Swaps in a nanobody facing a RelE family toxin

The starting design is a 115-residue nanobody modelled against a type II toxin-antitoxin system RelE family toxin from an unclassified Microbacterium. Every structure and binding effect described here is a computed prediction, not a measurement.

Target sequence: MNWVTSFADSAWRDFDGLPPKIAQAIVEFTVHTLPENPLRMSKPLLEDFEGLQSARRGDYRVLFYLEEPNQLIVVRARHRRDAYRPPAPGMN

Starting nanobody: EVQLVESGGGLVQTGDSLRLSCAASGSVDDIIVRAWFRQAPGKQRELVARVLVGGSISYADFAKVRFTISRDTAKQTVYLQMSSLRPEDTAVYYCAVLLFDRAYWGQGTQVTVSS

Modelled complex:
Amino acid sequence: MNWVTSFADSAWRDFDGLPPKIAQAIVEFTVHTLPENPLRMSKPLLEDFEGLQSARRGDYRVLFYLEEPNQLIVVRARHRRDAYRPPAPGMN
Amino acid sequence: EVQLVESGGGLVQTGDSLRLSCAASGSVDDIIVRAWFRQAPGKQRELVARVLVGGSISYADFAKVRFTISRDTAKQTVYLQMSSLRPEDTAVYYCAVLLFDRAYWGQGTQVTVSS
């Protein structure tokens, strides 16, 4: 269980768009906590796209996959996009 | 916000090769998965091959030996090279991409393999 975290370019671009303290918290989670038991701490993203996992850190979702022998690769980190404040009608 | 254009399908004979293409445009920098699926008449859609944004490639068991997925980053195009085609490979082949939790699908291209 010696998963080593790395970040795809897409994840780095996502971090650039986050508040610095949020980005720091997500990086710490993915580097120190998530590797301890990544499949227990996540769930499959979509059935059609097996292998991609989604883990939650606060209001953010972190997408990653595992690659042998021991790589944990973060590909996305974004707000859940859940509507905690719905947009005005017609702003779809 | 991604548009997909598939091409390369057709009628071929058992043992032939065929290359499918899928060109993507729009928000292509946000794509995290590019994939090929297929659906034979009366069957469920099934994954054929996919490539993740980190470069990792995965194949369905039936495709591991005979099919190859590849990409041309400059053209934002993903290919499926199919070799040693069999009648069982007859299906509509779909290109798909995943951005966040939203997938975009092409309209599909028919591949028909005759005996």

Numbering is sequential along each chain, with no antibody scheme. In the binder's CDR1, D29 and D30 make backbone hydrogen bonds to target R13 and R76 respectively, D30 forms a salt bridge with target R78, and I32 rests on target V75 and R76. Binder V33, F37, L98 and A103 gather around target F49, while framework R45 pairs with target D48. Binder L52 in CDR2 meets target Y65, and F100 in CDR3 lies across target L63, R76 and R78.

Each trial makes swaps in the template, the best design so far, and is compared with it.

Does the binder attach better after F100→I?

Prediction: No, it attaches less well. The CDR3 ring covers target L63, R76 and R78, whereas isoleucine yields no reliable pose. A flat aromatic face probably suits these arginines better than a short, branched chain.

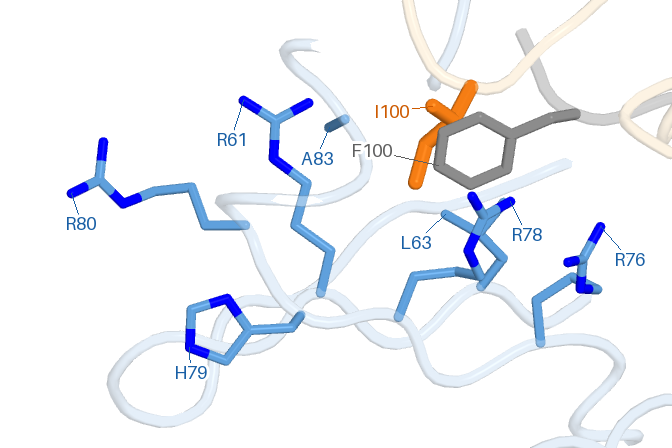
F100→I near target L63, R76 and R78, with the old side chain gray, the new one orange and target residues blue. The close-ups each come from a single predicted structure, whose polar contacts are dashed; some don't hold up in repeat predictions, and the text doesn't count them.

Is A35→I likely to harm binding?

Prediction: Yes, likely harmful. This CDR1 alanine only grazes target F49, and with isoleucine the complex cannot be placed confidently. There may be little room for more bulk.

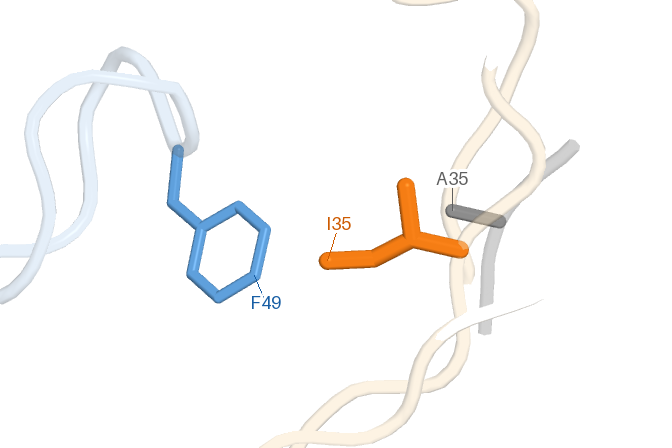
A35→I beside target F49.

What happens to binding with A35→K/F100→Y?

Prediction: It gets much weaker. No dependable pose emerges. Lysine brings length and charge next to target F49, and tyrosine adds a hydroxyl to the ring by target R76 and R78, but this trial cannot separate their effects.

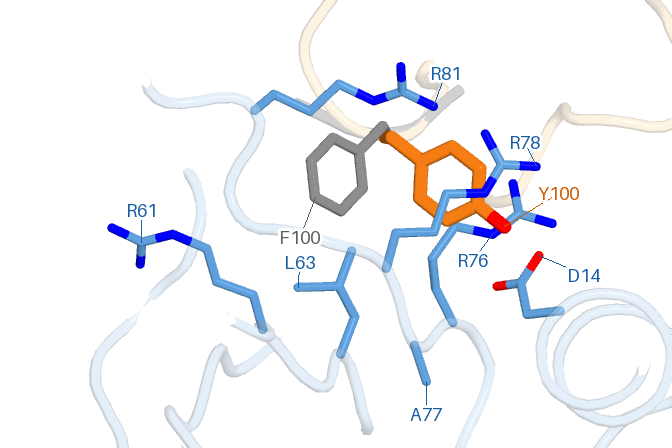
F100→Y laid onto the earlier design's pose, near target R61, L63, R76 and R78.

Does R50→L raise, lower or preserve binding?

Prediction: It lowers it sharply. This CDR2 arginine has no stable target contact in the template, yet leucine leaves the pose uncertain. The contacts do not explain the loss.

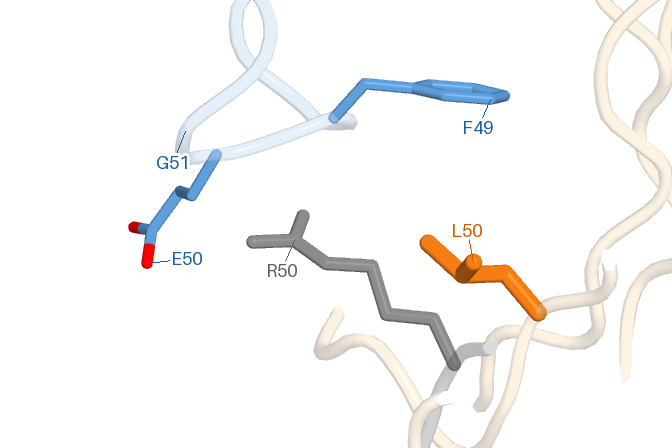
R50→L near target F49, E50 and G51.

Does V53→F make the binder attach better?

Prediction: No, it attaches less well. The CDR2 valine just brushes target A8 and S10, and phenylalanine gives no trustworthy pose, perhaps because its ring crowds that edge.

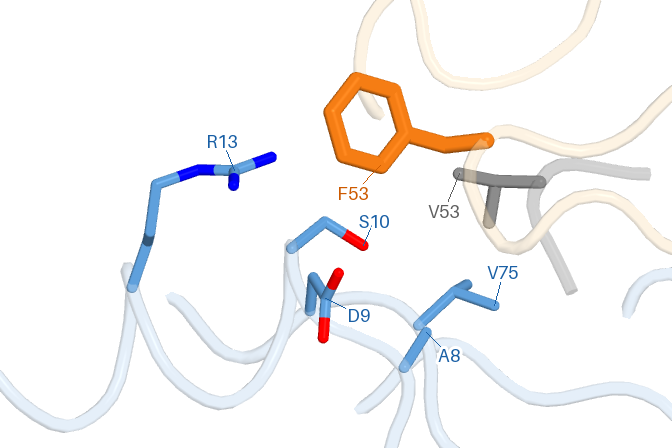
V53→F near target A8, S10 and V75.

Is G54→N/R102→K likely to be harmful?

Prediction: No, likely a large benefit. In CDR2, asparagine reaches target A8 where glycine had no lasting contact. In CDR3, neither arginine nor lysine holds the target steadily. The new contact may help, though neither swap is tested alone. Both enter the template.

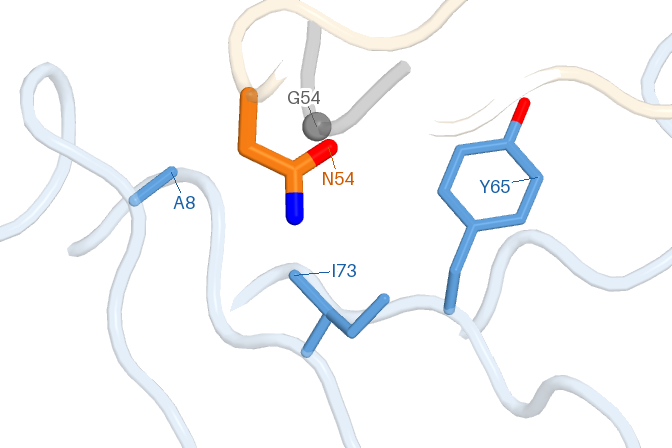
G54→N near target A8, Y65 and I73.

What happens if we go with A35→P?

Prediction: Binding gets much weaker. Proline presses on target F49 more than alanine does, but binder D30 loses its salt bridge to target R78, and binder L99 its backbone hydrogen bond to target R76. Proline may distort the backbone at a position that seems to need a small, undemanding residue.

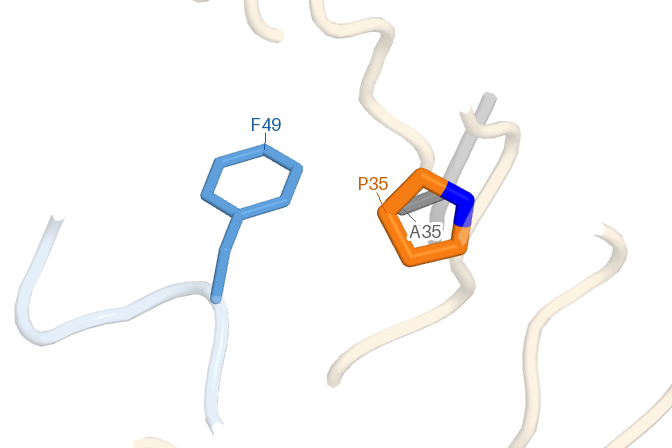
A35→P beside target F49.

Does D30→E raise, lower or preserve binding?

Prediction: It raises it. Glutamate keeps the backbone hydrogen bond to target R76 and the salt bridge to target R78, and adds a salt bridge to R76. Its extra carbon plausibly lets one acid reach both arginines. E30 joins the template.

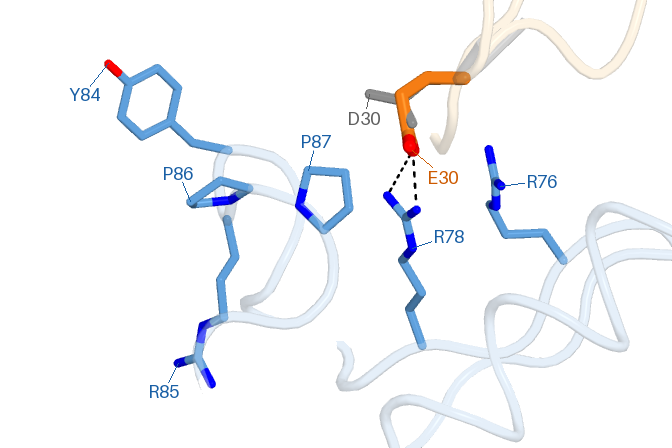
D30→E beside target R76 and R78.

After L98→V, does the binder attach better?

Prediction: Yes, it attaches better. The smaller CDR3 side chain stays on target F49 and trades target L52 for L46. Meanwhile, binder D29 gains salt bridges to target R76 and R78, and binder E30 meets target S10 but loses its bridge to R78. Valine may let the loops settle more comfortably, and it is kept.

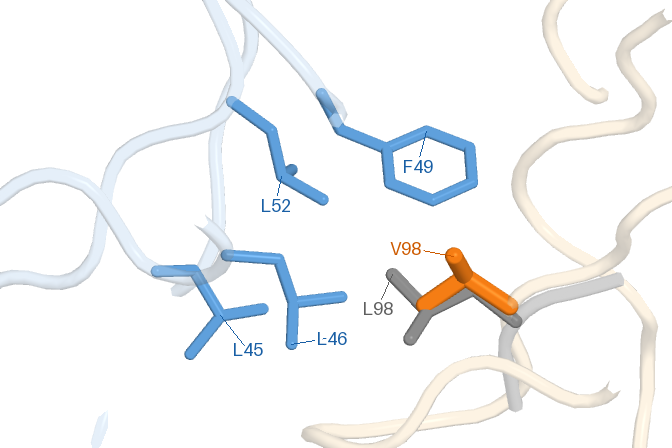
L98→V among target L45, L46, F49 and L52.

Is D101→M/K102→Y/A103→Y likely to hurt binding?

Prediction: Yes, likely very harmful. In the template's CDR3, D101 forms a salt bridge with target R61 and touches target A83, K102 skims target L46 and R85, and A103 sits on target F49. The variant has no convincing pose. Lost charge pairing and added bulk are both possible causes.

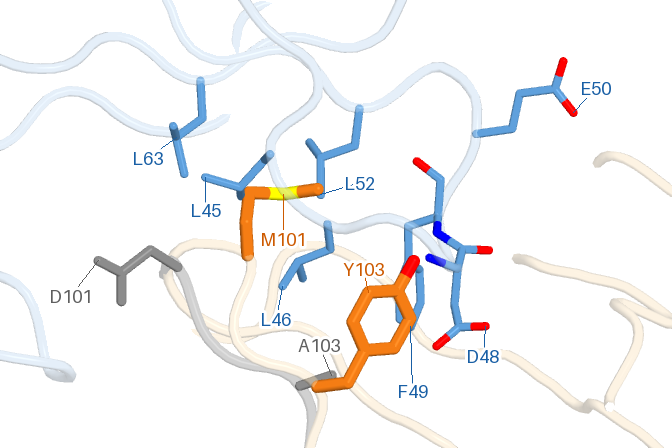
D101→M and A103→Y laid onto the earlier design's pose, near target L45, L46 and F49.

What does R50→Y do to binding?

Prediction: Binding gets much weaker. In this template the arginine lies against target Y65 and forms a salt bridge with target E67, while tyrosine gives no reliable pose. Since leucine also fares badly here, the long, positive side chain seems to matter.

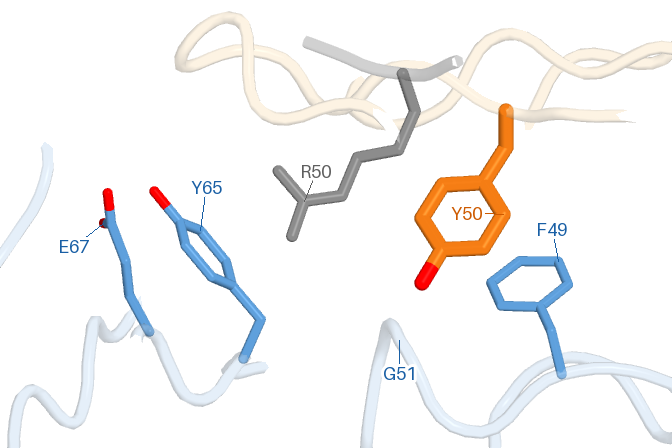
R50→Y near target Y65 and E67.

Does V28→T/L52→I/L99→V raise, lower or preserve binding?

Prediction: It raises it. Binder I52 keeps leucine's contact with target Y65 and adds target I73. Position 28 has no steady contact either way, and V99 gives up the backbone hydrogen bond to target R76. Binder E30 regains its bridge to target R78 and leaves target S10, as binder D29 loses both bridges. Binder V98 and F100 pick up target L52 and R61, respectively. Broader packing may explain the gain, but no single swap can be credited. All three are carried forward.

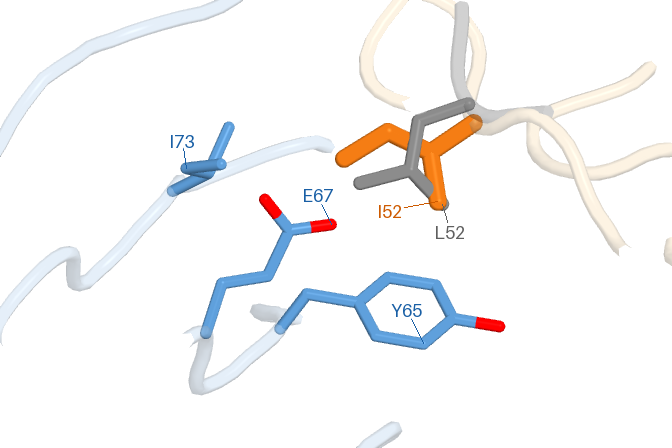
L52→I near target Y65, E67 and I73.

Does the binder attach better with I32→Q/N54→I?

Prediction: No, far less well. Glutamine stays on target R76 but loses target V75, while I54 touches target A8 and I73 just as the template's asparagine does. Binder E30 loses its hydrogen bond to target R76 and its bridge to R78, and binder V53 leaves target V75. A polar residue beside that valine is a plausible culprit, though either swap could contribute.

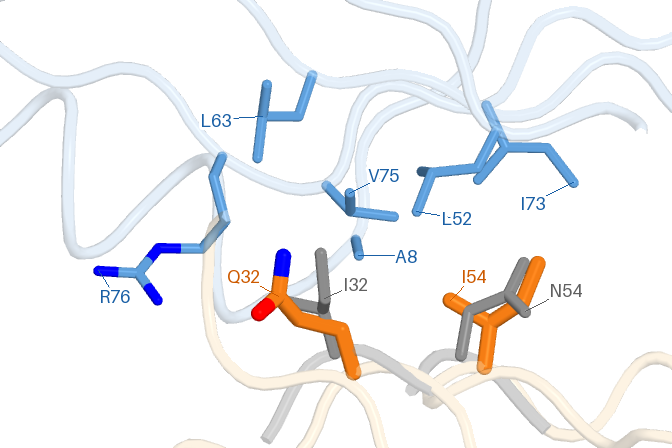
I32→Q and N54→I near target A8, I73, V75 and R76.

Is I32→D likely to be harmful?

Prediction: Yes, likely very harmful. Aspartate gains a salt bridge with target R76 but loses target V75. Binder V53 also leaves V75, and binder A103 leaves target F49. Nonpolar packing here appears to be worth more than another charge pair.

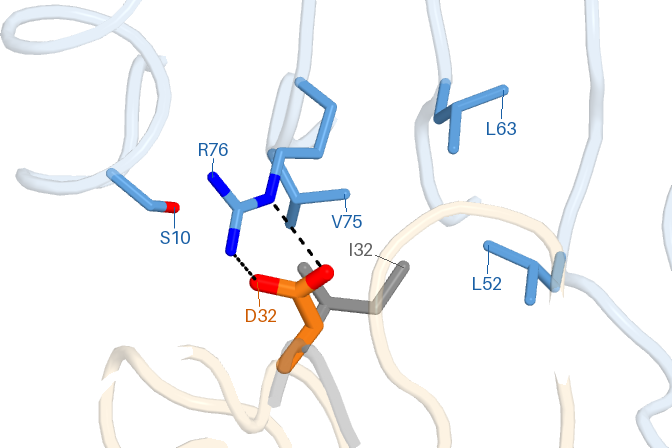
I32→D near target V75 and R76.

What happens to binding with F100→Y?

Prediction: Nothing really; it is roughly unchanged. Tyrosine keeps the ring's contacts with target L63, R76, R78 and A83, dropping only R61. This points to A35→K as the trouble in the earlier pair, although the template has since changed. F100 stays.

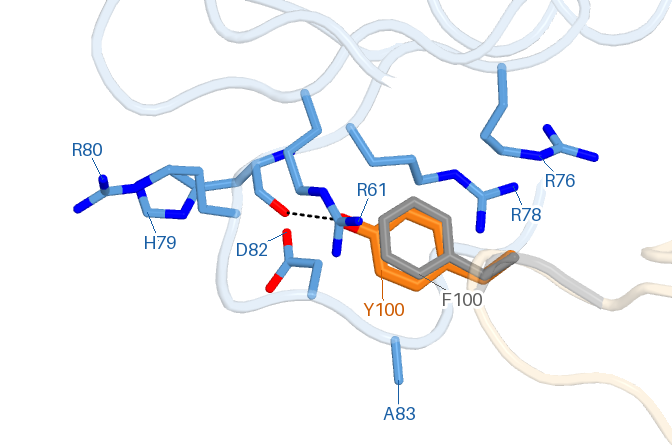
F100→Y near target R61, R76, R78 and A83.

Does I52→L/N54→D/D101→G raise, lower or preserve binding?

Prediction: It lowers it greatly. Leucine still meets target Y65 and I73, but D54 retains only target A8, losing I73. G101 forfeits the salt bridge to target R61 and merely grazes its neighbours, including target L45. The lost bridge may matter, though the swaps share the blame.

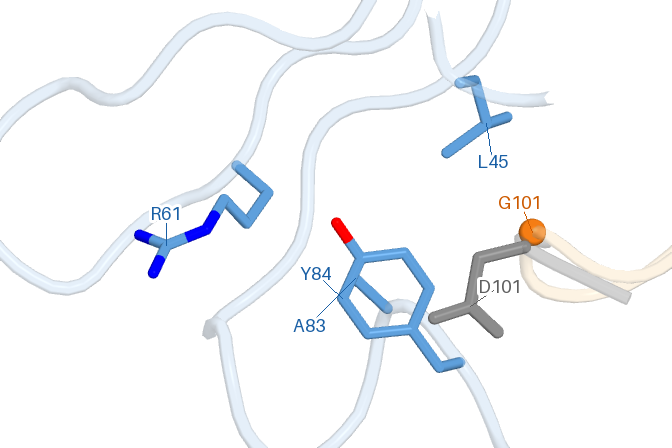
D101→G near target L45, R61, A83 and Y84.

Does N54→Y/F100→G/D101→L leave the binder better attached?

Prediction: No, it attaches far less well. Y54 leaves target A8 and I73 for D9. G100 loses the ring's broad hold, including target R76 and R78. L101 touches target L45 and Y84 but cannot pair with target R61. Small packing gains, binder A35 on target F49 and binder I52 replacing V53 on target V75, evidently do not compensate.

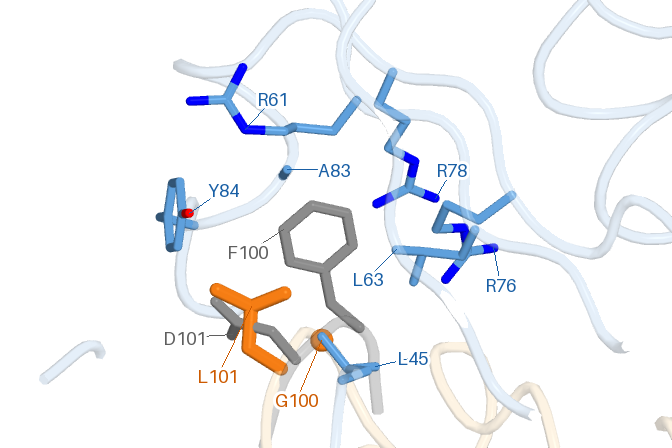
F100→G and D101→L near target L45, R61, L63, R76 and R78.

The best design carries V28→T/D30→E/L52→I/G54→N/L98→V/L99→V/R102→K. It is predicted to bind far better than the start, with a confidently modelled interface.

Final nanobody: EVQLVESGGGLVQTGDSLRLSCAASGSTDEIIVRAWFRQAPGKQRELVARVIVNGSISYADFAKVRFTISRDTAKQTVYLQMSSLRPEDTAVYYCAVVVFDKAYWGQGTQVTVSS

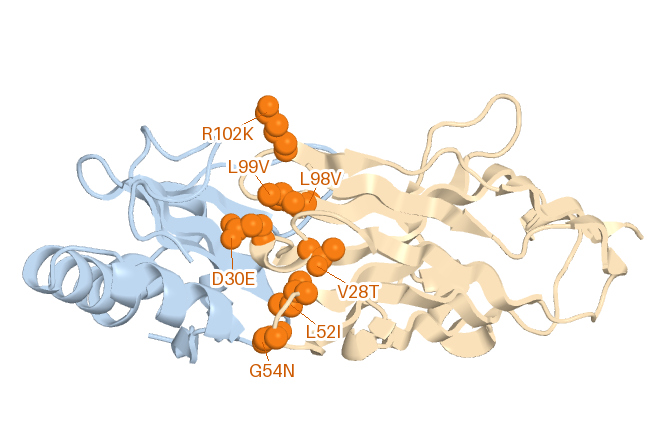
The final complex, with the target pale blue, the binder pale orange and side chains that differ from the start as orange spheres.

For this target, the predictions favor nonpolar packing flanked by matched charges. Binder V33, F37, V98 and A103 surround target F49, while I32 and V53 cover target V75. Binder I52 and N54 meet target I73, although their swaps are only tested alongside others. Position 100 does best with an aromatic ring, phenylalanine or tyrosine, over target L63, R76 and R78.

Around this packing, the models favor glutamate at binder position 30 for target R76 and R78, and arginine at 50 for target Y65 and E67. They also retain binder D101 opposite target R61 and binder R45 opposite target D48. They disfavor bulk or proline at 35, a large ring at 53, polar residues at 32 and nonpolar or aromatic replacements for R50. Every variant lacking D101 is predicted to bind much worse, though each carries other swaps too.